# Nanobody variants against a KEOPS complex Pcc1-like subunit

The starting design was a 118-residue nanobody (VHH) modelled against a largely helical face of the KEOPS complex Pcc1-like subunit from Methanobacteriales. All structures and binding effects described here were computed, not measured.

Target sequence: MKIKATITFCYQNDKQAEVAFKSLLPDNMGYLESRQSHNSLICNLKGKSLKTILSTADDLIFSEMLVEKVLEIQ

Starting nanobody: QVQLVESGGGMVQPGGSLRLSCAASGFHISDWATSWVRRAPGKGPEWVSTITRSGSLINYADSVKGRFTISRDNAKNTLYLQMNSLKPEDTALYYCAALDPDTLVIHWGQGTQVTVSS

Structure prediction before any mutation:
């Protein structure tokens, strides 16, 4: 089974998206790939199980919330 | 009662190393996303590094990549920051921060001072 998911974070402007991109994204790990497009940070997740996708998405979402609050984005 | 206590700061010459510790109590360190944040004199907070709840995603600010390593010891309920090749620009008060996944409130420690100078 191959599973793909996309999480898109939409910010108020390109600068916020750039800060988030630089703060959230690890080296490519094979199961998470991300890019900035204007005011959006587009995160592509892939895996062989729903458990892997959920765990990766949970990690990503909570990391974004932490970075938002620390950097006072919005 | 959630508490974070940083330690391991001090004075060091450029090129030196320090290891910071953040002892957590009132929650399991592996249940919360945690990060190191620093504040240089007269400046706002600067994010340094984050480790996710699972420990699978680890990120660094560009200014510290290759020099700093975040880690944790779940058995000791402690977050670490290994800082190598220190520069005067790394002089700051270093805090650990943790996001409560239930309340979405950030908990902060009191900070530990790192001073890099000749």
């Amino acid at each position: 089974m191959k599973i793909k998911a996309t999480i898109t974070f939409c910010y108020q402007n390109d600068k916020q998206a750039e800060v988030a991109f630089k703060s959230l994204l690890p080296d490519n790990m094979g199961y998470l790939e991300s890019r900035q497009s204007h005011n959006s940070l587009i995160c592509n997740l892939k895996g062989k199980s729903l458990k892997t996708i959920l765990s990766t998405a949970d990690d990503l979402i909570f990391s974004e919330m932490l970075v938002e609050k620390v950097l006072e984005i919005q | 009662q959630v508490q974070l206590v940083e330690s391991g700061g001090g004075m060091v010459q450029p090129g030196g190393s320090l290891r910071l510790s953040c002892a957590a109590s009132g929650f399991h360190i592996s249940d919360w996303a945690t990060s190191w944040v620093r504040r240089a004199p007269g400046k706002g907070p600067e994010w340094v590094s984050t480790i996710t709840r699972s420990g699978s995603l680890i990120n660094y600010a560009d200014s510290v990549k290759g020099r700093f390593t975040i880690s944790r010891d779940n058995a000791k309920n402690t977050l670490y920051l290994q800082m190598n090749s220190l520069k005067p620009e790394d002089t700051a008060l270093y805090y650990c921060a943790a996001l409560d996944p239930d309340t979405l409130v950030i908990h902060w420690g009191q900070g530990t001072q790192v001073t890099v100078s000749s």

Residues are numbered sequentially along each chain, not by an antibody scheme. In CDR2, Thr52 and Ser54 hydrogen-bonded to target Asp59, Arg53 formed a salt bridge with target Asp58, and Asn59 lay against target Leu24 and Leu25. CDR1 and CDR3 together covered target Phe62, Met65, Leu66 and Lys69. From the framework, Val37 and Trp108 met target Val70, while Trp47 rested on target Ser23 and Leu71.

## Ser56Arg

Ser56Arg, in CDR2, scored above the starting design and became the current lead. Serine had only grazed target Met29 and Asp59. Arginine lay against target Tyr31, hydrogen-bonded to target Ser55 and Thr56, and formed a salt bridge with target Asp59. Its length and positive charge probably suited this acidic patch.

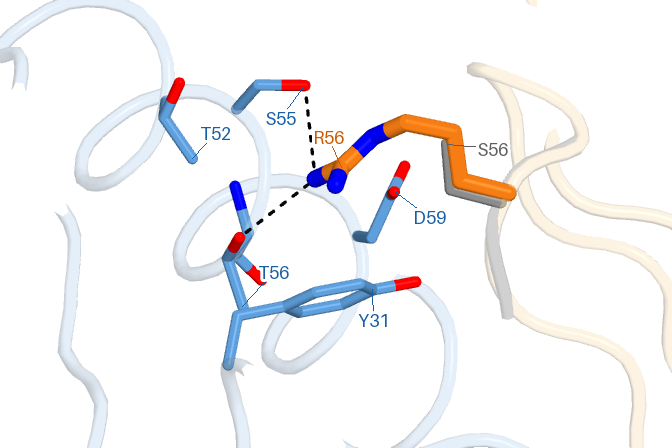
Ser56Arg, with the old side chain in gray, the new one in orange, and target Tyr31, Thr52, Ser55, Thr56 and Asp59 in blue. Here and below, any dashes link polar atoms that lie close in one sampled model; only those that persist from model to model count as bonds in the text.

## Ile29Leu

The predicted effect of Ile29Leu was neutral, and the mutation was not kept. Neither isomer made a steady target contact from this CDR1 position.

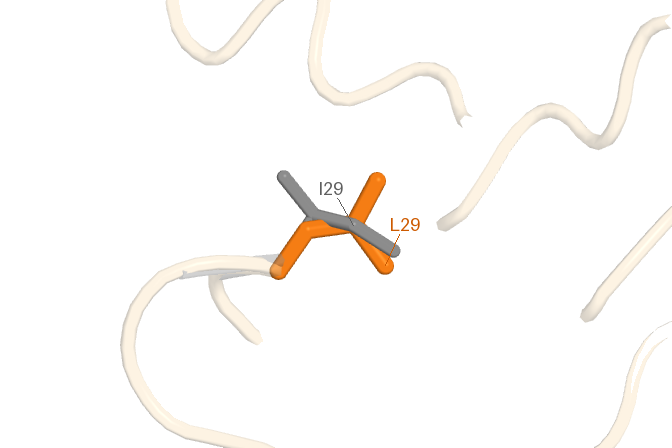
Ile29Leu, with no target residue close enough to be drawn.

## Thr52Arg

By the model, the Thr52Arg mutant was far less likely to bind than the current lead. The CDR2 threonine had sat against target Asp59 and hydrogen-bonded to it, whereas the mutant could not be placed reliably. Although arginine complements aspartate in charge, it may have been too large for this position.

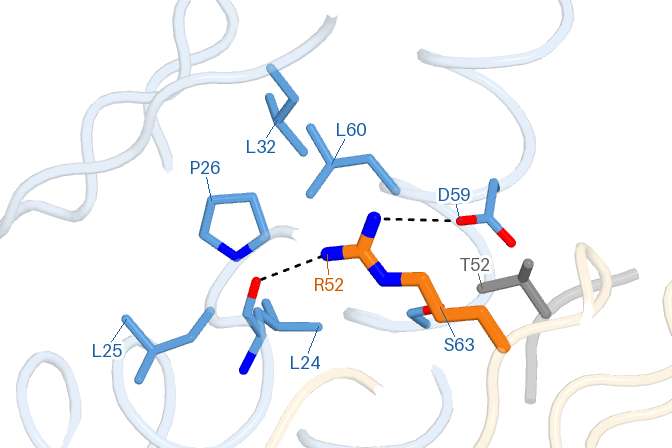
Thr52Arg among target residues including Leu24, Leu32, Asp59, Leu60 and Ser63.

## Ser54Gly

Ser54Gly was expected to reduce affinity sharply. This CDR2 serine had hydrogen-bonded to target Asp59 through both backbone and side chain, and no dependable complex emerged without it. Glycine lacks the hydroxyl and makes a loop more flexible, so both bonds may have suffered.

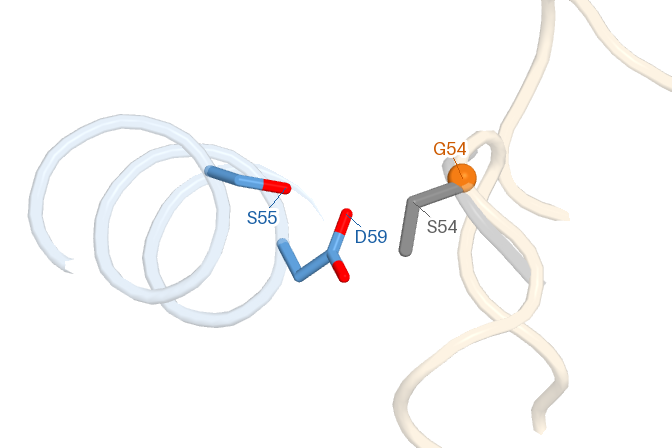
Ser54Gly beside target Ser55 and Asp59.

## Leu104Gln

Leu104Gln, in CDR3, scored about level with the current lead and was not adopted. Glutamine preserved both the packing against target Met65 and the hydrogen bond from the binder's backbone to target Lys69, suggesting that neither required leucine.

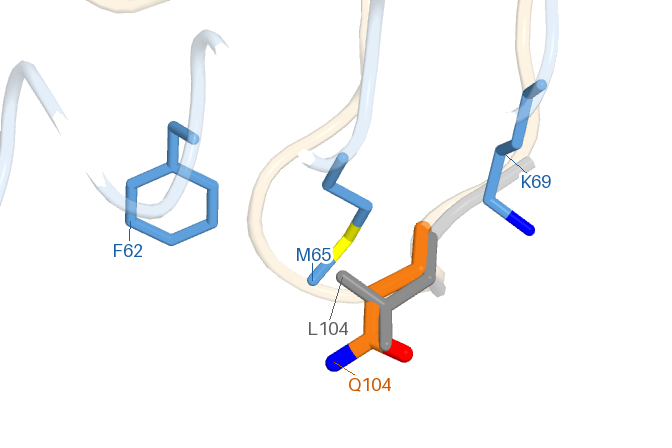
Leu104Gln with target Phe62, Met65 and Lys69.

## Asn59Asp

Asn59Asp had a negative predicted effect. In the current lead, this CDR2 asparagine lay against target Leu24 and Pro26. Aspartate instead contacted target Leu25 and hydrogen-bonded to its backbone. That bond may not have repaid the cost of holding a charge against largely nonpolar residues.

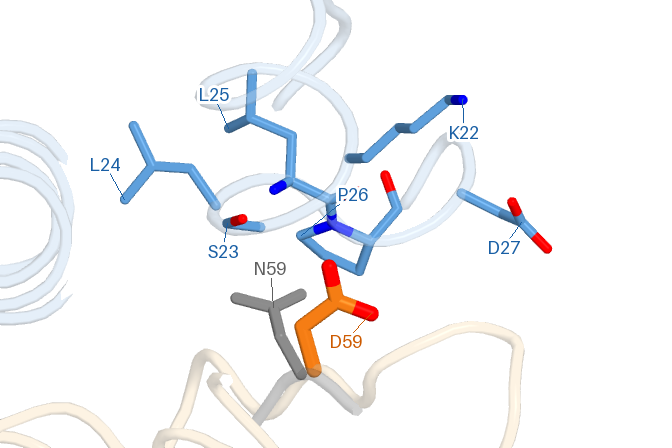
Asn59Asp alongside the target segment from Lys22 to Asp27.

## Ile29Leu/Arg56Asp

The Ile29Leu/Arg56Asp mutant scored far below the current lead. It had no reliable binding geometry. Because Ile29Leu alone had been neutral, the likely cause was Arg56Asp, which removed the side chain that reached target Tyr31, Ser55 and Thr56 and replaced the salt-bridge partner of target Asp59 with another acid.

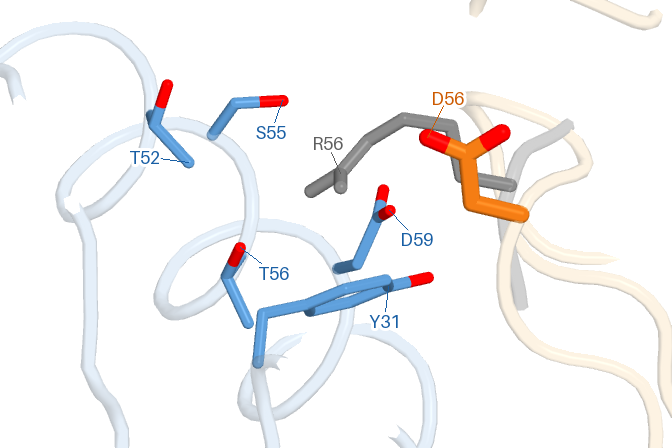
Arg56Asp near target Tyr31, Thr52, Ser55, Thr56 and Asp59.

## Thr50His/Arg53Asn

Together, Thr50His/Arg53Asn made binding much less likely, by the model. In CDR2, Thr50 had lightly brushed target Ser63, Leu66 and Val67, while Arg53 had paired with target Asp58 and leaned on target Phe62. The mutant's placement was uncertain. Crowding by histidine and loss of the salt bridge were both plausible causes and could not be separated.

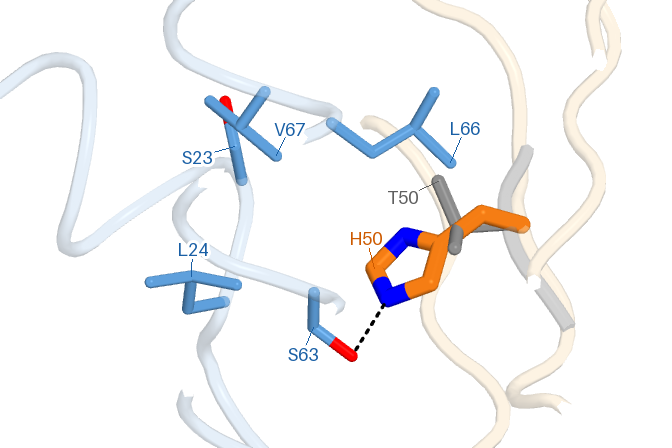
Thr50His with target Ser23, Leu24, Ser63, Leu66 and Val67.

## Arg53Glu

The predicted effect of Arg53Glu was strongly negative. Arginine had supplied a salt bridge to target Asp58 and packing against target Phe62, and the glutamate mutant gave no trustworthy complex. Reversing the charge probably turned attraction to the target's acidic patch into repulsion.

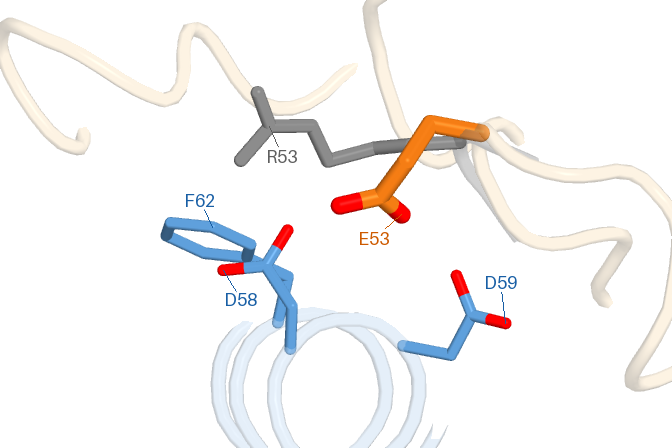
Arg53Glu next to target Asp58, Asp59 and Phe62.

## Leu99Ile

Leu99Ile, in CDR3, was expected to leave affinity about unchanged and was not carried forward. Isoleucine still touched target Phe62, Met65 and Leu66 but no longer reached target Lys69. Binder Ala33, Ser35 and Trp47 also lost contact with target Phe62, Leu66 and Leu71, respectively. The contacts did not explain why these losses were tolerated.

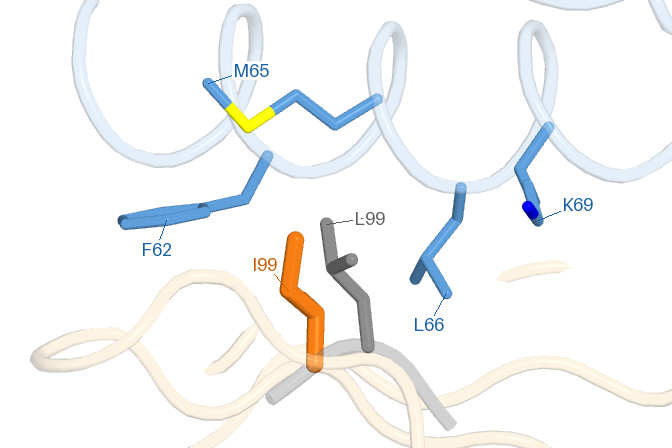
Leu99Ile with target Phe62, Met65, Leu66 and Lys69.

## Thr52Ala

Thr52Ala was expected to enhance affinity and joined Ser56Arg in the current lead. Alanine gave up the hydrogen bond to target Asp59 but stayed packed against that residue, and neighboring binder Arg53 gained packing against target Asp58. Taken with the arginine result at position 52, this suggested that small size mattered more here than the hydroxyl.

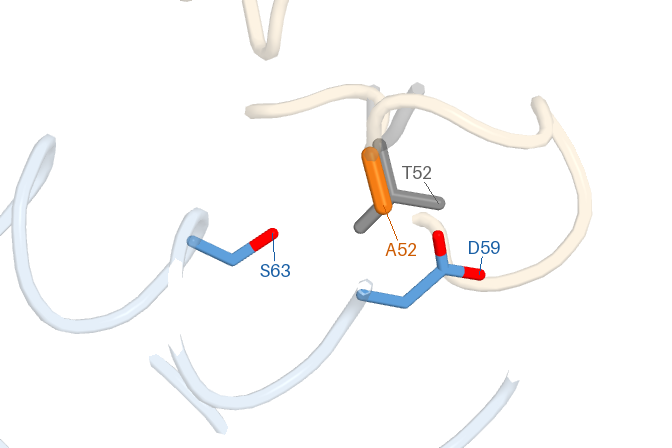
Thr52Ala beside target Asp59 and Ser63.

## Asn59Ser

By the model, the Asn59Ser mutant was about as likely to bind as the current lead, which stayed unchanged. Asparagine had contacted target Ser23 and Leu24 and hydrogen-bonded to the target backbone at Leu24 and Leu25. Serine bonded to the backbone of target Ser23 and still touched target Leu24. A new backbone-to-backbone hydrogen bond between binder Ile58 and target Asp27 may have helped balance the exchange.

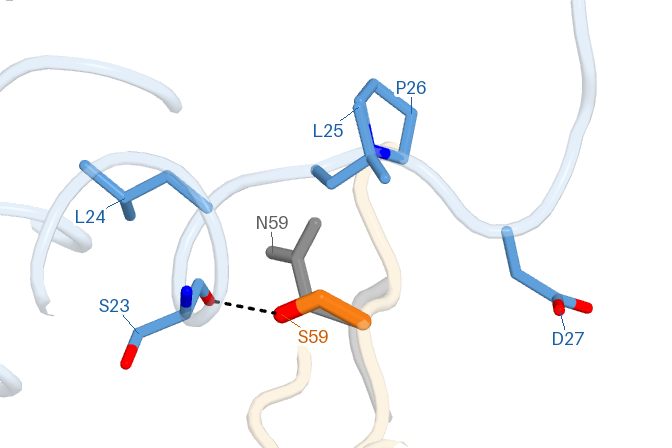
Asn59Ser along the target segment from Ser23 to Asp27.

## Arg53Tyr/Asn59Val

Arg53Tyr/Asn59Val scored far below the current lead. Tyrosine touched and hydrogen-bonded to target Asp58, but the salt bridge and the contact with target Phe62 were gone. Valine lay against target Leu24, Leu25 and Pro26 without asparagine's hydrogen bonds to the backbone. Either mutation, or both, could have been responsible.

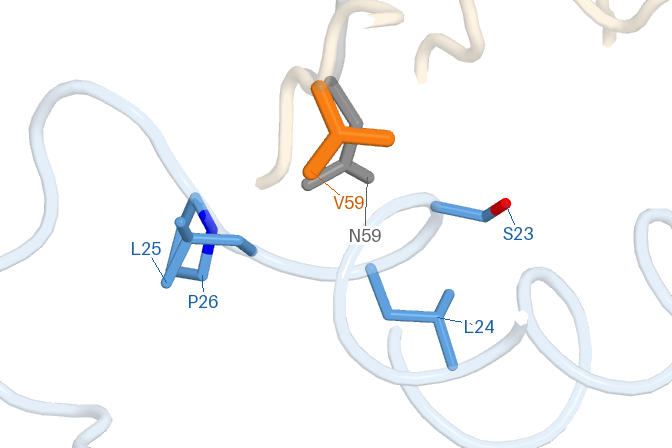
Asn59Val with target Ser23, Leu24, Leu25 and Pro26.

## Thr50Ala/Asn59Ser

For Thr50Ala/Asn59Ser, the predicted effect was negative. Alanine lost threonine's faint contacts with target Ser63, Leu66 and Val67, and serine made only a hydrogen bond to the backbone of target Ser23. Binder Arg53 and Leu57 also lost packing against target Asp58 and Pro26, respectively. Since Asn59Ser alone had been neutral, Thr50Ala probably caused the decline, by itself or in combination.

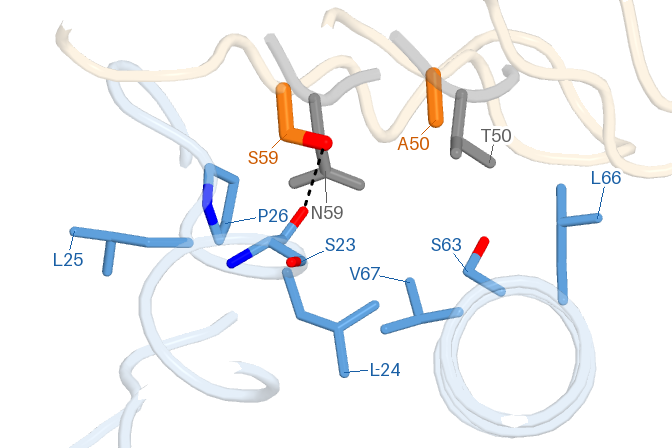
Thr50Ala/Asn59Ser with target Ser23 to Pro26, Ser63, Leu66 and Val67.

## Asn59Asp in the Ala52 background

Retested with Ala52 present, Asn59Asp was expected to reduce affinity greatly. Aspartate lay against target Ser23, Leu24 and Leu25, keeping the hydrogen bond to the target backbone at Leu25 but losing the one at Leu24. Binder Arg53 also lost packing against target Asp58. Unlike asparagine and serine, a charged aspartate side chain cannot donate a hydrogen bond, which may explain why it fared poorly in both backgrounds.

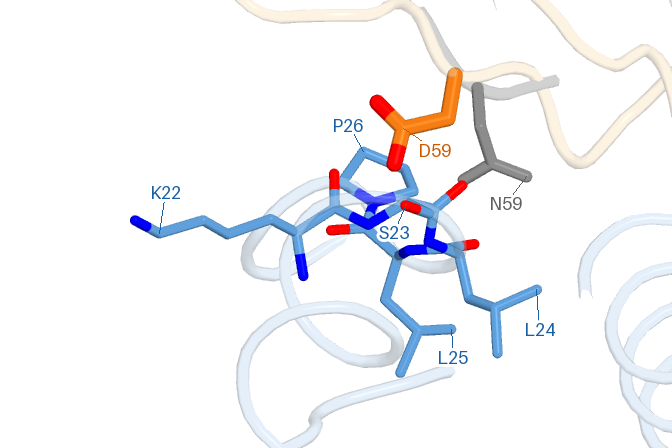
Asn59Asp beside the target segment from Lys22 to Pro26.

## Leu99Trp

Leu99Trp left the nanobody far less likely to bind, by the model. Leucine had nestled among target Phe62, Met65, Leu66 and Lys69, and no convincing arrangement was found with tryptophan. A site that accepted isoleucine probably lacked room for the much larger indole ring.

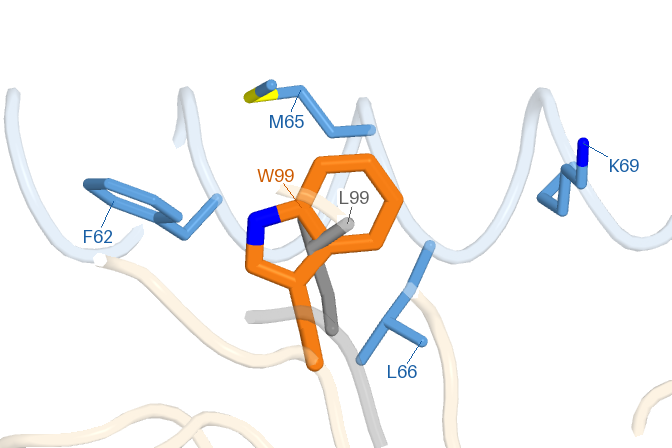
Leu99Trp among target Phe62, Met65, Leu66 and Lys69.

## Ala33Val/Ile106Leu

Ala33Val/Ile106Leu scored above the current lead, and both mutations were carried forward. In CDR1, valine kept alanine's contact with target Phe62 and also reached target Leu66. In CDR3, leucine met target Leu66 and Lys69 as isoleucine had, while binder Leu99 lost contact with target Phe62. The pair may have fitted this hydrophobic surface more closely, but neither mutation was tested alone.

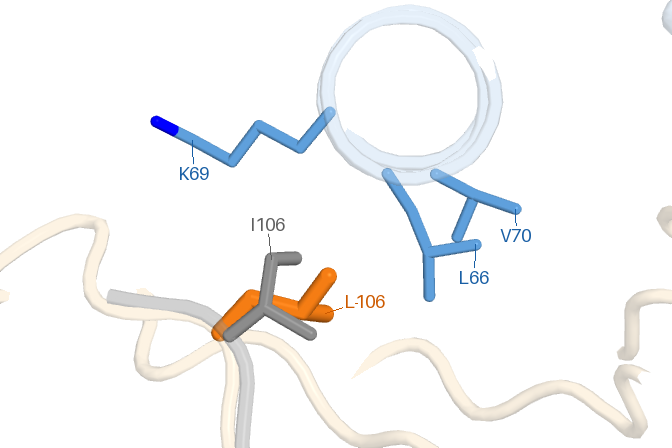
Ile106Leu with target Leu66, Lys69 and Val70.

## Leu106His

Leu106His had a large negative predicted effect. Histidine retained the contacts with target Leu66 and Lys69 and added a hydrogen bond to the backbone of target Met65. However, binder Leu99 lost its packing against target Leu66 and Lys69, as did binder Arg53 against target Asp58. The polar ring apparently disturbed more than its new bond repaid.

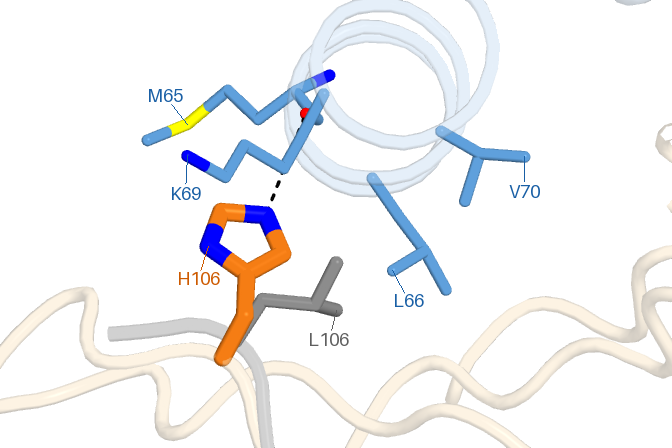
Leu106His near target Met65, Leu66, Lys69 and Val70.

## Thr34Ala/Arg53Gly

A steep reduction in affinity was expected from Thr34Ala/Arg53Gly. CDR1 position 34 only skimmed target Leu66 with either residue. Glycine, by contrast, lost the salt bridge to target Asp58 and the packing against target Asp58 and Phe62, leaving a marginal contact with target Asp59. This made Arg53Gly the more plausible cause, although it was not isolated.

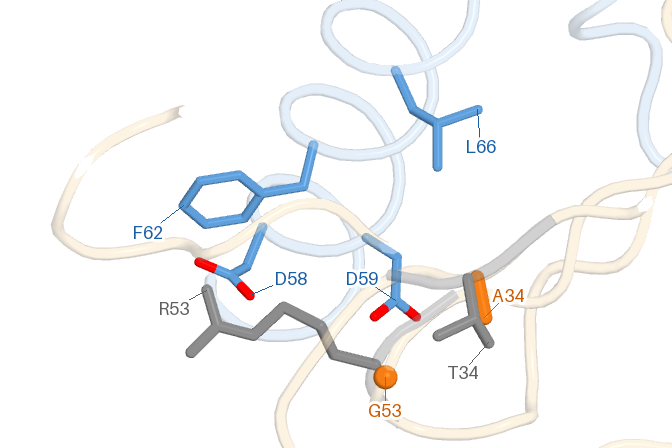
Thr34Ala/Arg53Gly with target Asp58, Asp59, Phe62 and Leu66.

## Ala33Val/Thr52Ala/Ser56Arg/Ile106Leu

The best design overall carried Ala33Val/Thr52Ala/Ser56Arg/Ile106Leu. It scored far above the starting design, and its interface was predicted with confidence.

Final nanobody: QVQLVESGGGMVQPGGSLRLSCAASGFHISDWVTSWVRRAPGKGPEWVSTIARSGRLINYADSVKGRFTISRDNAKNTLYLQMNSLKPEDTALYYCAALDPDTLVLHWGQGTQVTVSS

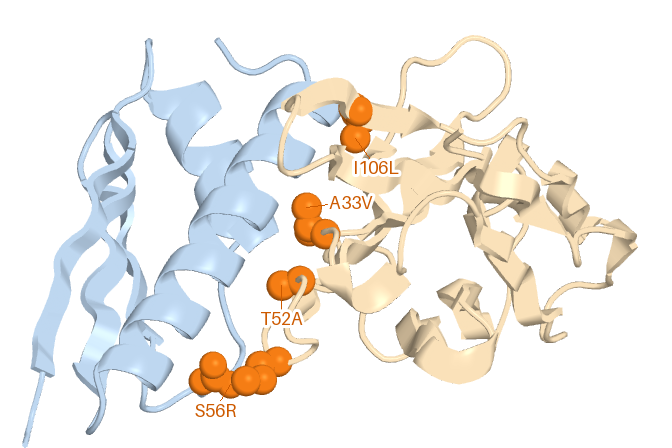
The whole final complex, with the target in pale blue, the binder in pale orange, and side chains that differ from the start as orange spheres.

## What the predictions favored

Around target Asp58 and Asp59, the predictions favored arginine at binder positions 53 and 56, a hydrogen-bonding serine at 54, and a small alanine at 52. In the final complex, Arg53 kept its salt bridge, while Arg56 contacted target Tyr31 and Ser55 without its earlier one, so its value may have come from reach as well as charge. Near the target backbone from Ser23 to Leu25, binder position 59 did best with a neutral hydrogen-bond donor, asparagine or serine.

Over target Phe62, Met65, Leu66 and Lys69, the predictions favored medium-sized aliphatic side chains on the binder: Val33 together with Leu106, and leucine or isoleucine at 99. Position 104 tolerated glutamine. Binder Ser35, Val37, Trp47, Leu57, Pro101 and Trp108 completed the interface but were never varied.

The changes to avoid, by the model, were acidic residues at binder positions 53, 56 and 59, bulky ones at 52 and 99, glycine at 54, and histidine at 106. Every mutant that replaced Arg53 or Thr50 also scored lower, though Thr50 was changed only in pairs. Across the series, suitable size and charge appeared to matter more than simply adding a hydrogen bond.